A phenylalanine near the C-terminus of the target, a bacterial protein with an AAA-type ATPase core domain, offered its aromatic ring to two helices of a 63-residue minibinder. All structures and binding outcomes described here were predicted by computer, not measured.

Target sequence: METSLNLNQVAAFVERSVLLQRNANQNGHLTSIPWLSGSPGIGKSEIIRQVCKERGWGLKVVYMATVMLEEITGLPKIGKDEDMKTEFILWSRPEIFNFNHLEVVPRSHQDPLILFLDDAHLCNRQIQAYMFQLLTYKSIHDHRLPQNVTIILAGNRGNDKAGFQEILAPVANRIFFIDLHADIDQWVEDYAIRNGIRADIITFLQNYPEFLIGKPIESGAWPSPRSWTYASIAMDSFGNSLTEQAMFTILSGHVGTEATTRFIEYYELYAKWDAQEILTNHAPMHTGNLSKVESYAMLSSCVTYLLKKLRENRFKLNGSIEGLITRFGAIVAKMIRYHKEILPLGLKLLLLGEKAETGKTTVIEKLASDRKIVQELFDIV

Starting binder: MKRNPKLSDEENDFLSFQYLMSTLIRKSEGSKKSSKEIFEELKYDAEKNGYTKKQIKAAKLIF

Co-folded model of the target and the binder:
């Protein structure tokens, strides 16, 4: 049984927790508070942001690694008892209760607002004591959180785990710990294609999913969905000026030397294919001798070319483009017979690429109308 | 979708598959739902429309 969740599965539990907390705040009931655990760069804050945007909910992010104590507590000031003329301490409203600068603005003032405490494992012991009060009583000193405000925590489980557990033990019964894992198929479908990540990076990571997220290291580059994204953007910024040396520099600086060396070995297979020649030449193609990795590389090269041609024509089909799509479908159909395990990756990359750009799927509709391609799909399932 | 008795079973299966793909496309246009979410909604419709397991599996490979 899988003991950790991917980002889509986590989103459902986060949504339910926000609604349960809001109801509990309004009715005086108890509920648990979720803590998202996972490697840095896996997308914890991104999924919270996405949930808020989709639901019309507000979002305030507090970075616990750098928060000052007075942002949690407020500042002391002197109060007086009018009748007895004695002095006592009052506390100003703390910055974490300031909802004037939200990362996501709610649709209405009555909608939920998430107070997201990121890197909660990095705050000092003094702040942890106040977090216990906040999580238990939804208050700091005499300042209460508004009833529409709910709390989500995030932290890393791989750092100082024993000390972390001891500090939070009095609160642990109130926390719903959620473990995240990287999921290559979910990352490709839900993020990578929509965000224009390079096809060569996507297909590399599908062949070598262990490089999607590596072990974090101090003072050095290591692979993660975040660092691959930065690398992809940087490589694209070079356009036709992207030399092998520039590619190595960009990649090693973002994802580390090991992942980079493996990527460049893969890229050499990717780069040897002339996608224009393949897709415009009607001569029979000999696909039976290709290895799995070579097949991935050739298909990703063809998808890159097809998407380029589609974008140039603003995703409107004409006879030339329809011919390219039909030829690509025939090539994929033949390759499925030899490399069933890679199933029509090229078709899916192309479909999701169009969907991300236009919200439409006209390319897949064209392919689904091709009787030969459909028959090949039926034969392998 | 209604089967055409003048067509072979193979031809009817192809047309039924085209209708399935058109339905998936229409559900996905303008939607932020994932392919997985759309397929879960289809599970109810599939029983109602008589799509075969083969057709559903083929649609999952390309949608």
């Amino acid at each position: 049984m899988e003991t950790s969740l991917n980002l889509n599965q986590v989103a459902a539990f986060v949504e339910r927790s926000v609604l349960l907390q809001r109801n509990a705040n309004q009715n005086g009931h108890l509920t648990s508070i979720p803590w998202l655990s996972g490697s840095p760069g896996i997308g914890k804050s991104e999924i919270i942001r996405q949930v808020c945007k989709e639901r019309g909910w507000g979002l305030k992010v507090v970075y616990m690694a750098t928060v000052m104590l007075e942002e949690i507590t407020g500042l002391p000031k002197i109060g007086k008892d009018e009748d007895m003329k004695t002095e006592f301490i009052l506390w100003s409203r703390p910055e974490i209760f300031n909802f004037n600068h939200l990362e996501v603005v709610p649709r209405s003032h009555q909608d939920p607002l998430i107070l997201f405490l990121d890197d909660a494992h990095l705050c000092n012991r003094q702040i942890q004591a106040y977090m216990f009060q906040l999580l238990t009583y939804k208050s700091i000193h005499d300042h209460r959180l508004p009833q529409n405000v709910t709390i989500i925590l995030a932290g890393n489980r791989g750092n100082d785990k024993a000390g972390f557990q001891e500090i939070l033990a009095p609160v642990a019964n109130r926390i719903f710990f959620i473990d995240l894992h990287a999921d290559i198929d979910q990352w490709v479908e839900d993020y990578a294609i929509r965000n224009g990540i390079r096809a060569d990076i996507i297909t590399f990571l599908q062949n070598y999913p262990e490089f999607l997220i590596g072990k974090p290291i101090e003072s050095g580059a290591w692979p993660s969905p975040r660092s691959w994204t930065y690398a992809s953007i940087a490589m694209d910024s070079f356009g036709n000026s992207l030399t092998e040396q520039a590619m190595f520099t960009i990649l090693s600086g973002h994802v580390g030397t090991e992942a980079t060396t493996r990527f460049i070995e893969y890229y050499e297979l990717y780069a040897k294919w002339d996608a224009q020649e393949i897709l415009t030449n009607h001569a029979p193609m000999h696909t039976g001798n290709l290895s799995k990795v070579e097949s991935y590389a050739m298909l990703s090269s063809c998808v890159t070319y097809l998407l380029k041609k589609l974008r140039e024509n603003r995703f409107k089909l004409n006879g030339s483009i329809e011919g390219l799509i039909t030829r690509f479908g025939a090539i994929v159909a033949k390759m499925i017979r030899y490399h069933k395990e890679i199933l029509p990756l090229g078709l899916k990359l192309l479909l999701l690429g169009e969907k991300a750009e236009t919200g439409k799927t006209t390319v897949i509709e064209k392919l689904a109308s091709d009787r030969k391609i459909v028959q090949e799909l039926f034969d392998i399932v | 979708m209604k089967r055409n008795p003048k067509l072979s079973d193979e031809e009817n299966d192809f047309l039924s598959f085209q209708y399935l793909m058109s339905t998936l496309i229409r559900k996905s246009e303008g939607s932020k739902k994932s392919s997985k979410e759309i397929f879960e909604e289809l599970k109810y419709d599939a029983e109602k429309n008589g799509y075969t397991k083969k057709q559903i599996k083929a649609a999952k490979l390309i949608f």

That phenylalanine, target F378, lay against F17 on the binder's first helix and K54, Q55 and A58 on its third. Each mutant below was built from, and compared with, the best design so far, called the template.

## Mutant 1: F63I

The binder's last residue, F63, sat in a loop and only grazed target K348 and L351. Modelling F63I suggested poorer binding, and the template was kept. The mutant could not be placed reliably on the target, a result that the ring's faint contacts did not explain.

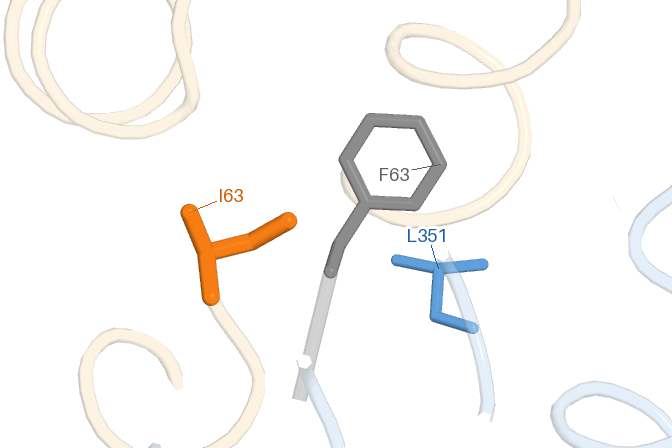
F63I beside target L351, with the old side chain in gray, the new one in orange and the target residue in blue. Each close-up shows one of several predicted models, with close polar atoms joined by dashes; a bond that most other predictions lack is treated as absent in the text.

## Mutant 2: Q18L

Binder Q18, on the first helix, brushed target A368 and S369. Introduced into the template, Q18L produced a loss in predicted binding and was dropped. No clear binding mode emerged. Leucine is about as large as glutamine but cannot hydrogen bond through its side chain, so polarity or shape may have mattered here.

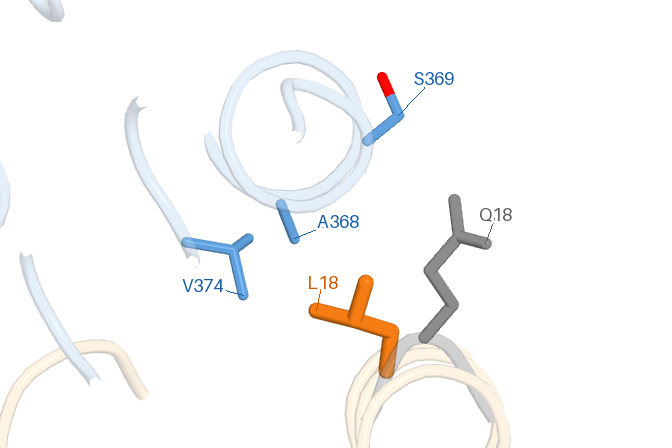
Q18L laid onto the template's pose, near target A368, S369 and V374.

## Mutant 3: S28L, K54R, Q55E and I62R

On the binder's first helix, S28 skimmed target K355, G359 and T361. On its third, K54 rested against target F378 and V381, Q55 against F378, and I62 against L347 and L377.

The predicted outcome for engagement of the target was a loss, and the set was discarded. The binder's position became uncertain. I62R plausibly hurt by bringing a charge to two leucines, although its effect was not isolated.

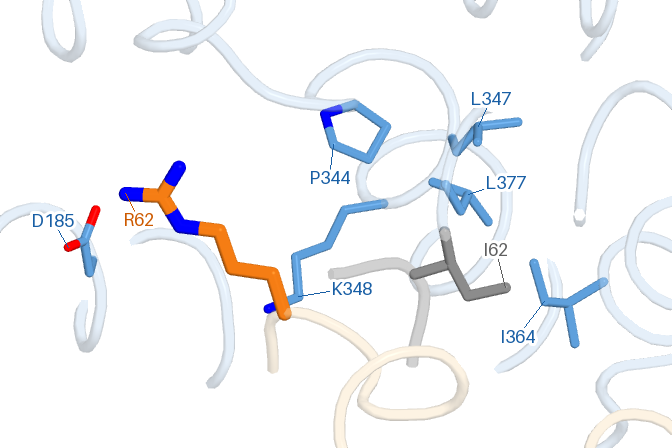
I62R laid onto the template's pose, with target D185, P344, L347, K348, I364 and L377.

## Mutant 4: Q55E

Q55E was next tried alone, replacing the amide beside target F378 with a carboxylate of similar size. It was predicted to be strongly affinity-enhancing, and this mutant became the template.

E55 still lay against F378, and the new contacts appeared on the first helix. Binder E11 formed a salt bridge with target R371, and binder Q18 a hydrogen bond to the backbone of target A368. The benefit may therefore have been indirect, through better seating of the binder. A useful mutation had been hidden in a losing group.

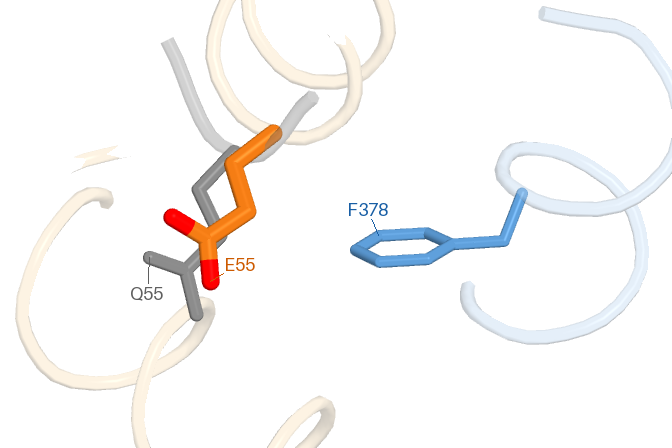
Q55E beside target F378.

## Mutant 5: E29D

Binder E29, at the end of the first helix, leaned on target K360. Predicted affinity after E29D was greatly reduced, so the glutamate stayed. D29 found no lasting partner, and the binder adopted a different pose. Aspartate keeps the charge but is one methylene shorter, which suggested that reach mattered, or perhaps its weaker tendency to form a helix.

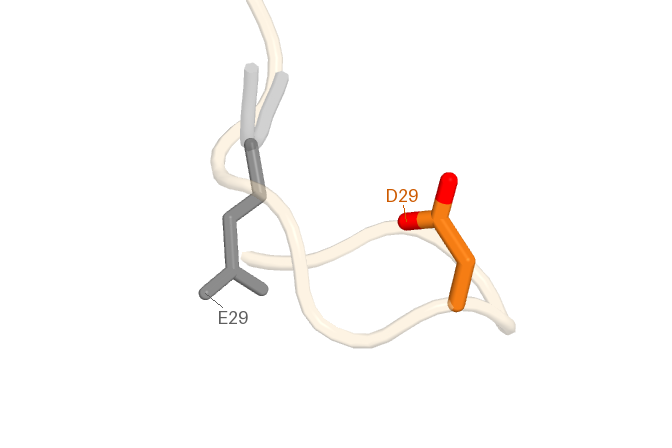
E29D, with the old binder laid onto the new pose and no target residue near enough to draw.

## Mutant 6: S16F, G30S, A58M and L61I

Binder S16, on the first helix, had no regular contact, while G30, in the following loop, shared a backbone hydrogen bond with target G359. On the third helix, A58 met target F378 and V381, and L61 met L377 and I380.

Modelling the four mutations suggested better binding, and all were carried into the new template.

The pose shifted. M58 spread over target L377, F378 and V381, I61 reached K340, L343 and V381, and F16 grazed F378, while S30 had no steady partner. Binder F17 added target A368 and L377, and E10 met target Q375. In exchange, binder E29 left target K360, and S31 and K33 lost their backbone hydrogen bonds to target K355. Methionine may have covered the hydrophobic patch more fully than alanine, but the credit belonged to the group.

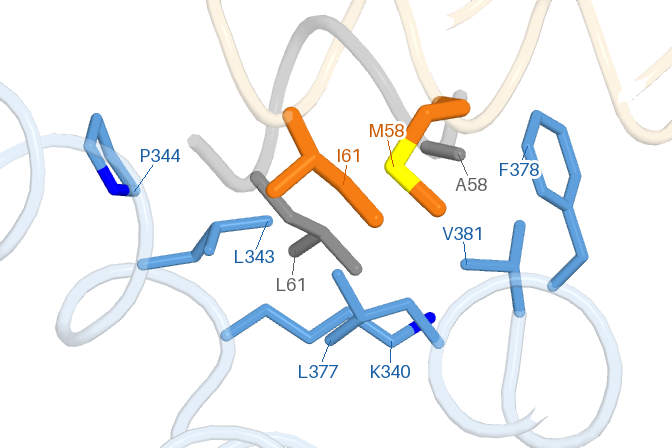
L61I and A58M, with the old binder laid onto the new pose, among target K340, L343, P344, L377, F378 and V381.

## Mutant 7: F17V, S28D, E29Y and K32W

Binder F17 covered target A368, V374, L377 and F378. Further along the first helix, S28 made hydrogen bonds with target R194 and K355, and E29 a salt bridge with K355. Loop residue K32 had no consistent contact.

Introduced together, these mutations produced a large loss in computed binding, and none was kept. V17 retained only V374 and F378, Y29 touched K355 without the charge pairing, and binder E10 left target Q375. D28 gained salt bridges with R194 and K355, and W32 reached target N8, A11 and E15. These additions at the rim apparently could not offset thinner central packing and the loss of E29, though no single cause was established.

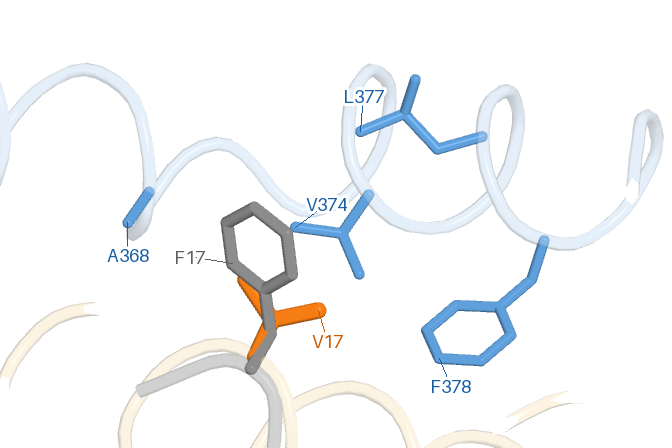
F17V with target A368, V374, L377 and F378.

## Mutant 8: F14Y, M21L, K27P and I61K

Along the binder's first helix, F14 lay on target S369, R371 and V374, M21 lay on L347, I364 and A368, and K27 formed a salt bridge with E189. Binder I61 met target K340, L343 and V381.

The outcome for predicted engagement was a large loss, and the template stood. No dependable complex emerged. Proline may have disrupted the helix as well as removing the salt bridge, and K61 may have been repelled by target K340, but any of the four could have contributed.

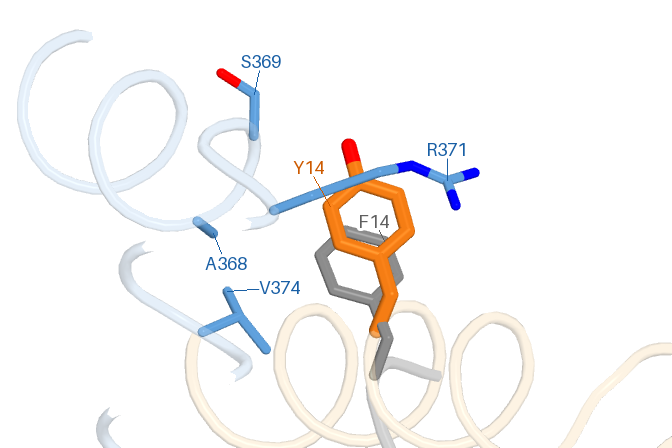
F14Y with target A368, S369, R371 and V374.

## Mutant 9: D13V, Q18E, M58I and I61V

On the first helix, binder D13 touched target F378, and Q18 hydrogen bonded to A368. On the third, M58 covered target L377, F378 and V381, and I61 covered K340, L343 and V381.

This set was predicted to be strongly affinity-reducing and was set aside. In a shifted pose, V13 still met F378, but I58 lost V381, V61 made only glancing contacts, and E18 merely brushed A368. Binder F17 and E55 both left F378, and E10 left target Q375. Shorter side chains probably loosened the packing, and a charged glutamate cannot donate a hydrogen bond as glutamine does.

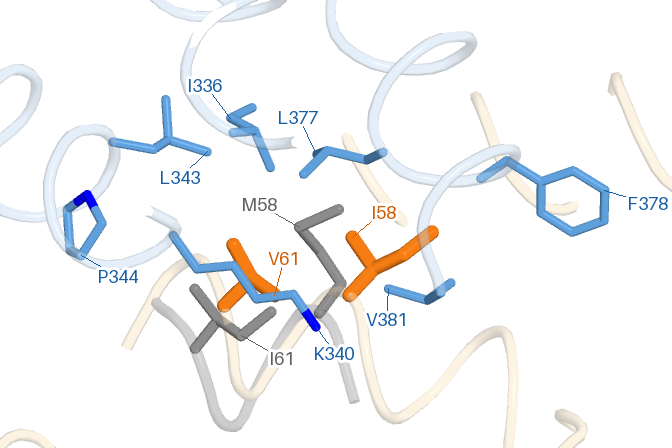
I61V and M58I among target I336, K340, L343, P344, L377, F378 and V381.

## Mutant 10: Q18P, K27E, K54N and E55D

Binder Q18 held the backbone of target A368, and K27 paired with target E189. K54 lightly touched target F378, D379 and V381, while E55 rested on F378.

Computed affinity after these mutations was sharply reduced, leaving the template unchanged. The mutant had no convincing placement. A proline in mid-helix and a negative charge facing E189 were both likely liabilities, though neither was tested alone.

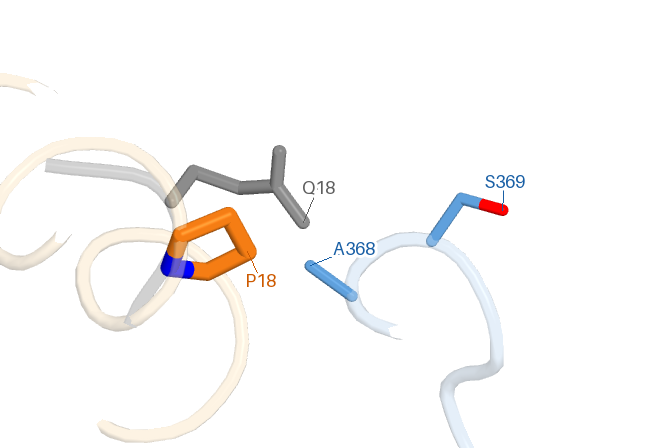
Q18P laid onto the template's pose, near target A368 and S369.

## Mutant 11: Q18I

Binder Q18, which both pressed against target A368 and bonded to its backbone, was again changed on its own. Modelling Q18I suggested much poorer binding, and glutamine was retained. As with leucine, no trustworthy pose was found. The position seemed to suit a slender, neutral, polar side chain, a reading also consistent with the mutants carrying glutamate or proline.

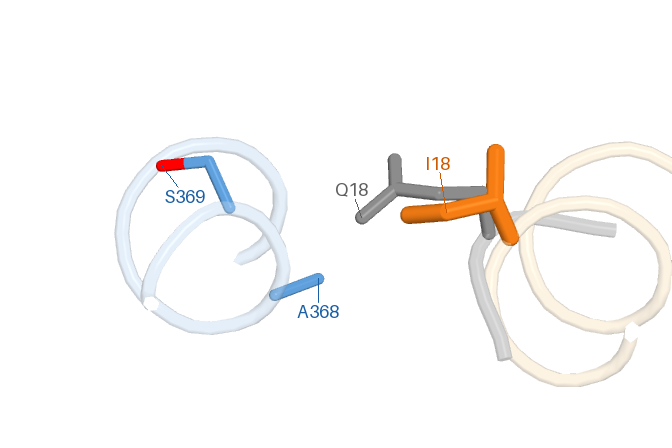
Q18I laid onto the template's pose, near target A368 and S369.

## Mutant 12: M58F

Binder M58 lay across target L377, F378 and V381. Introduced into the template, M58F produced a loss in predicted binding and was not kept. The ring held those partners and added L343, but binder E55 left F378, and Q18 lost its hydrogen bond. A rigid ring may have fitted less comfortably than flexible methionine, despite touching more of the target.

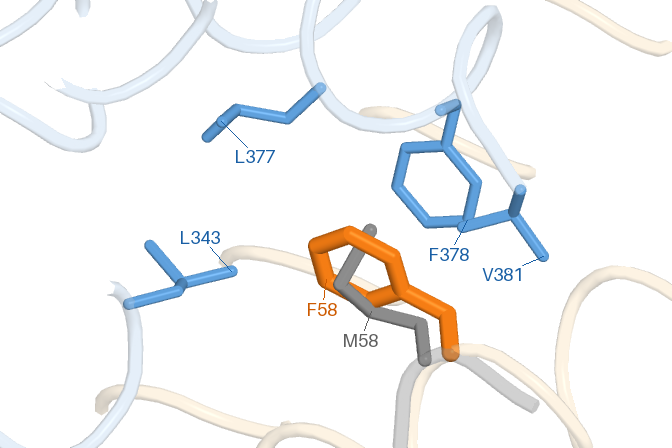
M58F among target L343, L377, F378 and V381.

## Mutant 13: E11R

Binder E11, early in the first helix, by now only grazed target R371. The outcome of E11R for predicted engagement was essentially no change, and the template stayed.

R11 lay against R371, bringing like charges together, and the hydrogen bond from binder Q18 disappeared. The added packing may have balanced these costs. The result also implied that the hydrogen bond alone did not explain the preference for Q18.

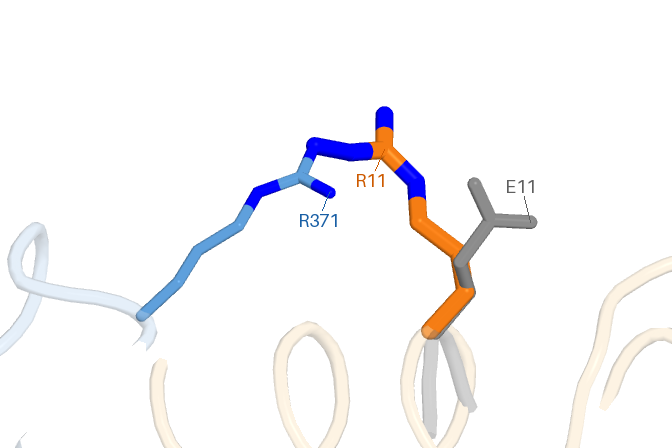
E11R beside target R371.

## What the predictions favored

The best design overall was mutant 6, carrying S16F, G30S, Q55E, A58M and L61I. It was predicted to bind far better than the starting binder, and its interface was modelled with confidence.

Final binder: MKRNPKLSDEENDFLFFQYLMSTLIRKSESSKKSSKEIFEELKYDAEKNGYTKKEIKMAKIIF

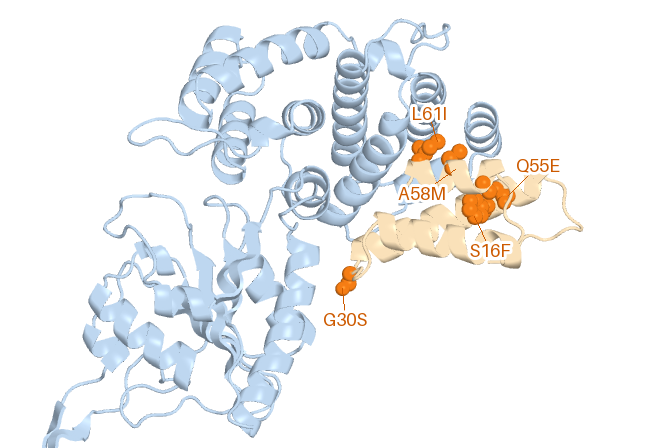
The whole final complex, with the target in pale blue, the binder in pale orange and side chains that differ from the start as orange spheres.

The predictions favored a hydrophobic face built from two binder helices. On the first, aromatic F14 and F17 flanked target V374, while M21, L24 and I25 extended the stripe over target L347, L351 and I364. On the third, flexible M58 covered target L377, F378 and V381, and aliphatic I61 and I62 met L343. Around this face, the preferred binder had glutamine at 18, glutamate at 55, lysine at 27 opposite target E189, and serine at 28 and glutamate at 29 opposite target K355.

Single mutations argued against branched hydrophobic residues at binder position 18, aspartate at 29, phenylalanine at 58 and isoleucine at 63. Grouped mutations argued, less directly, against shrinking positions 17 and 61, placing charges at 61 or 62, and putting proline in the first helix.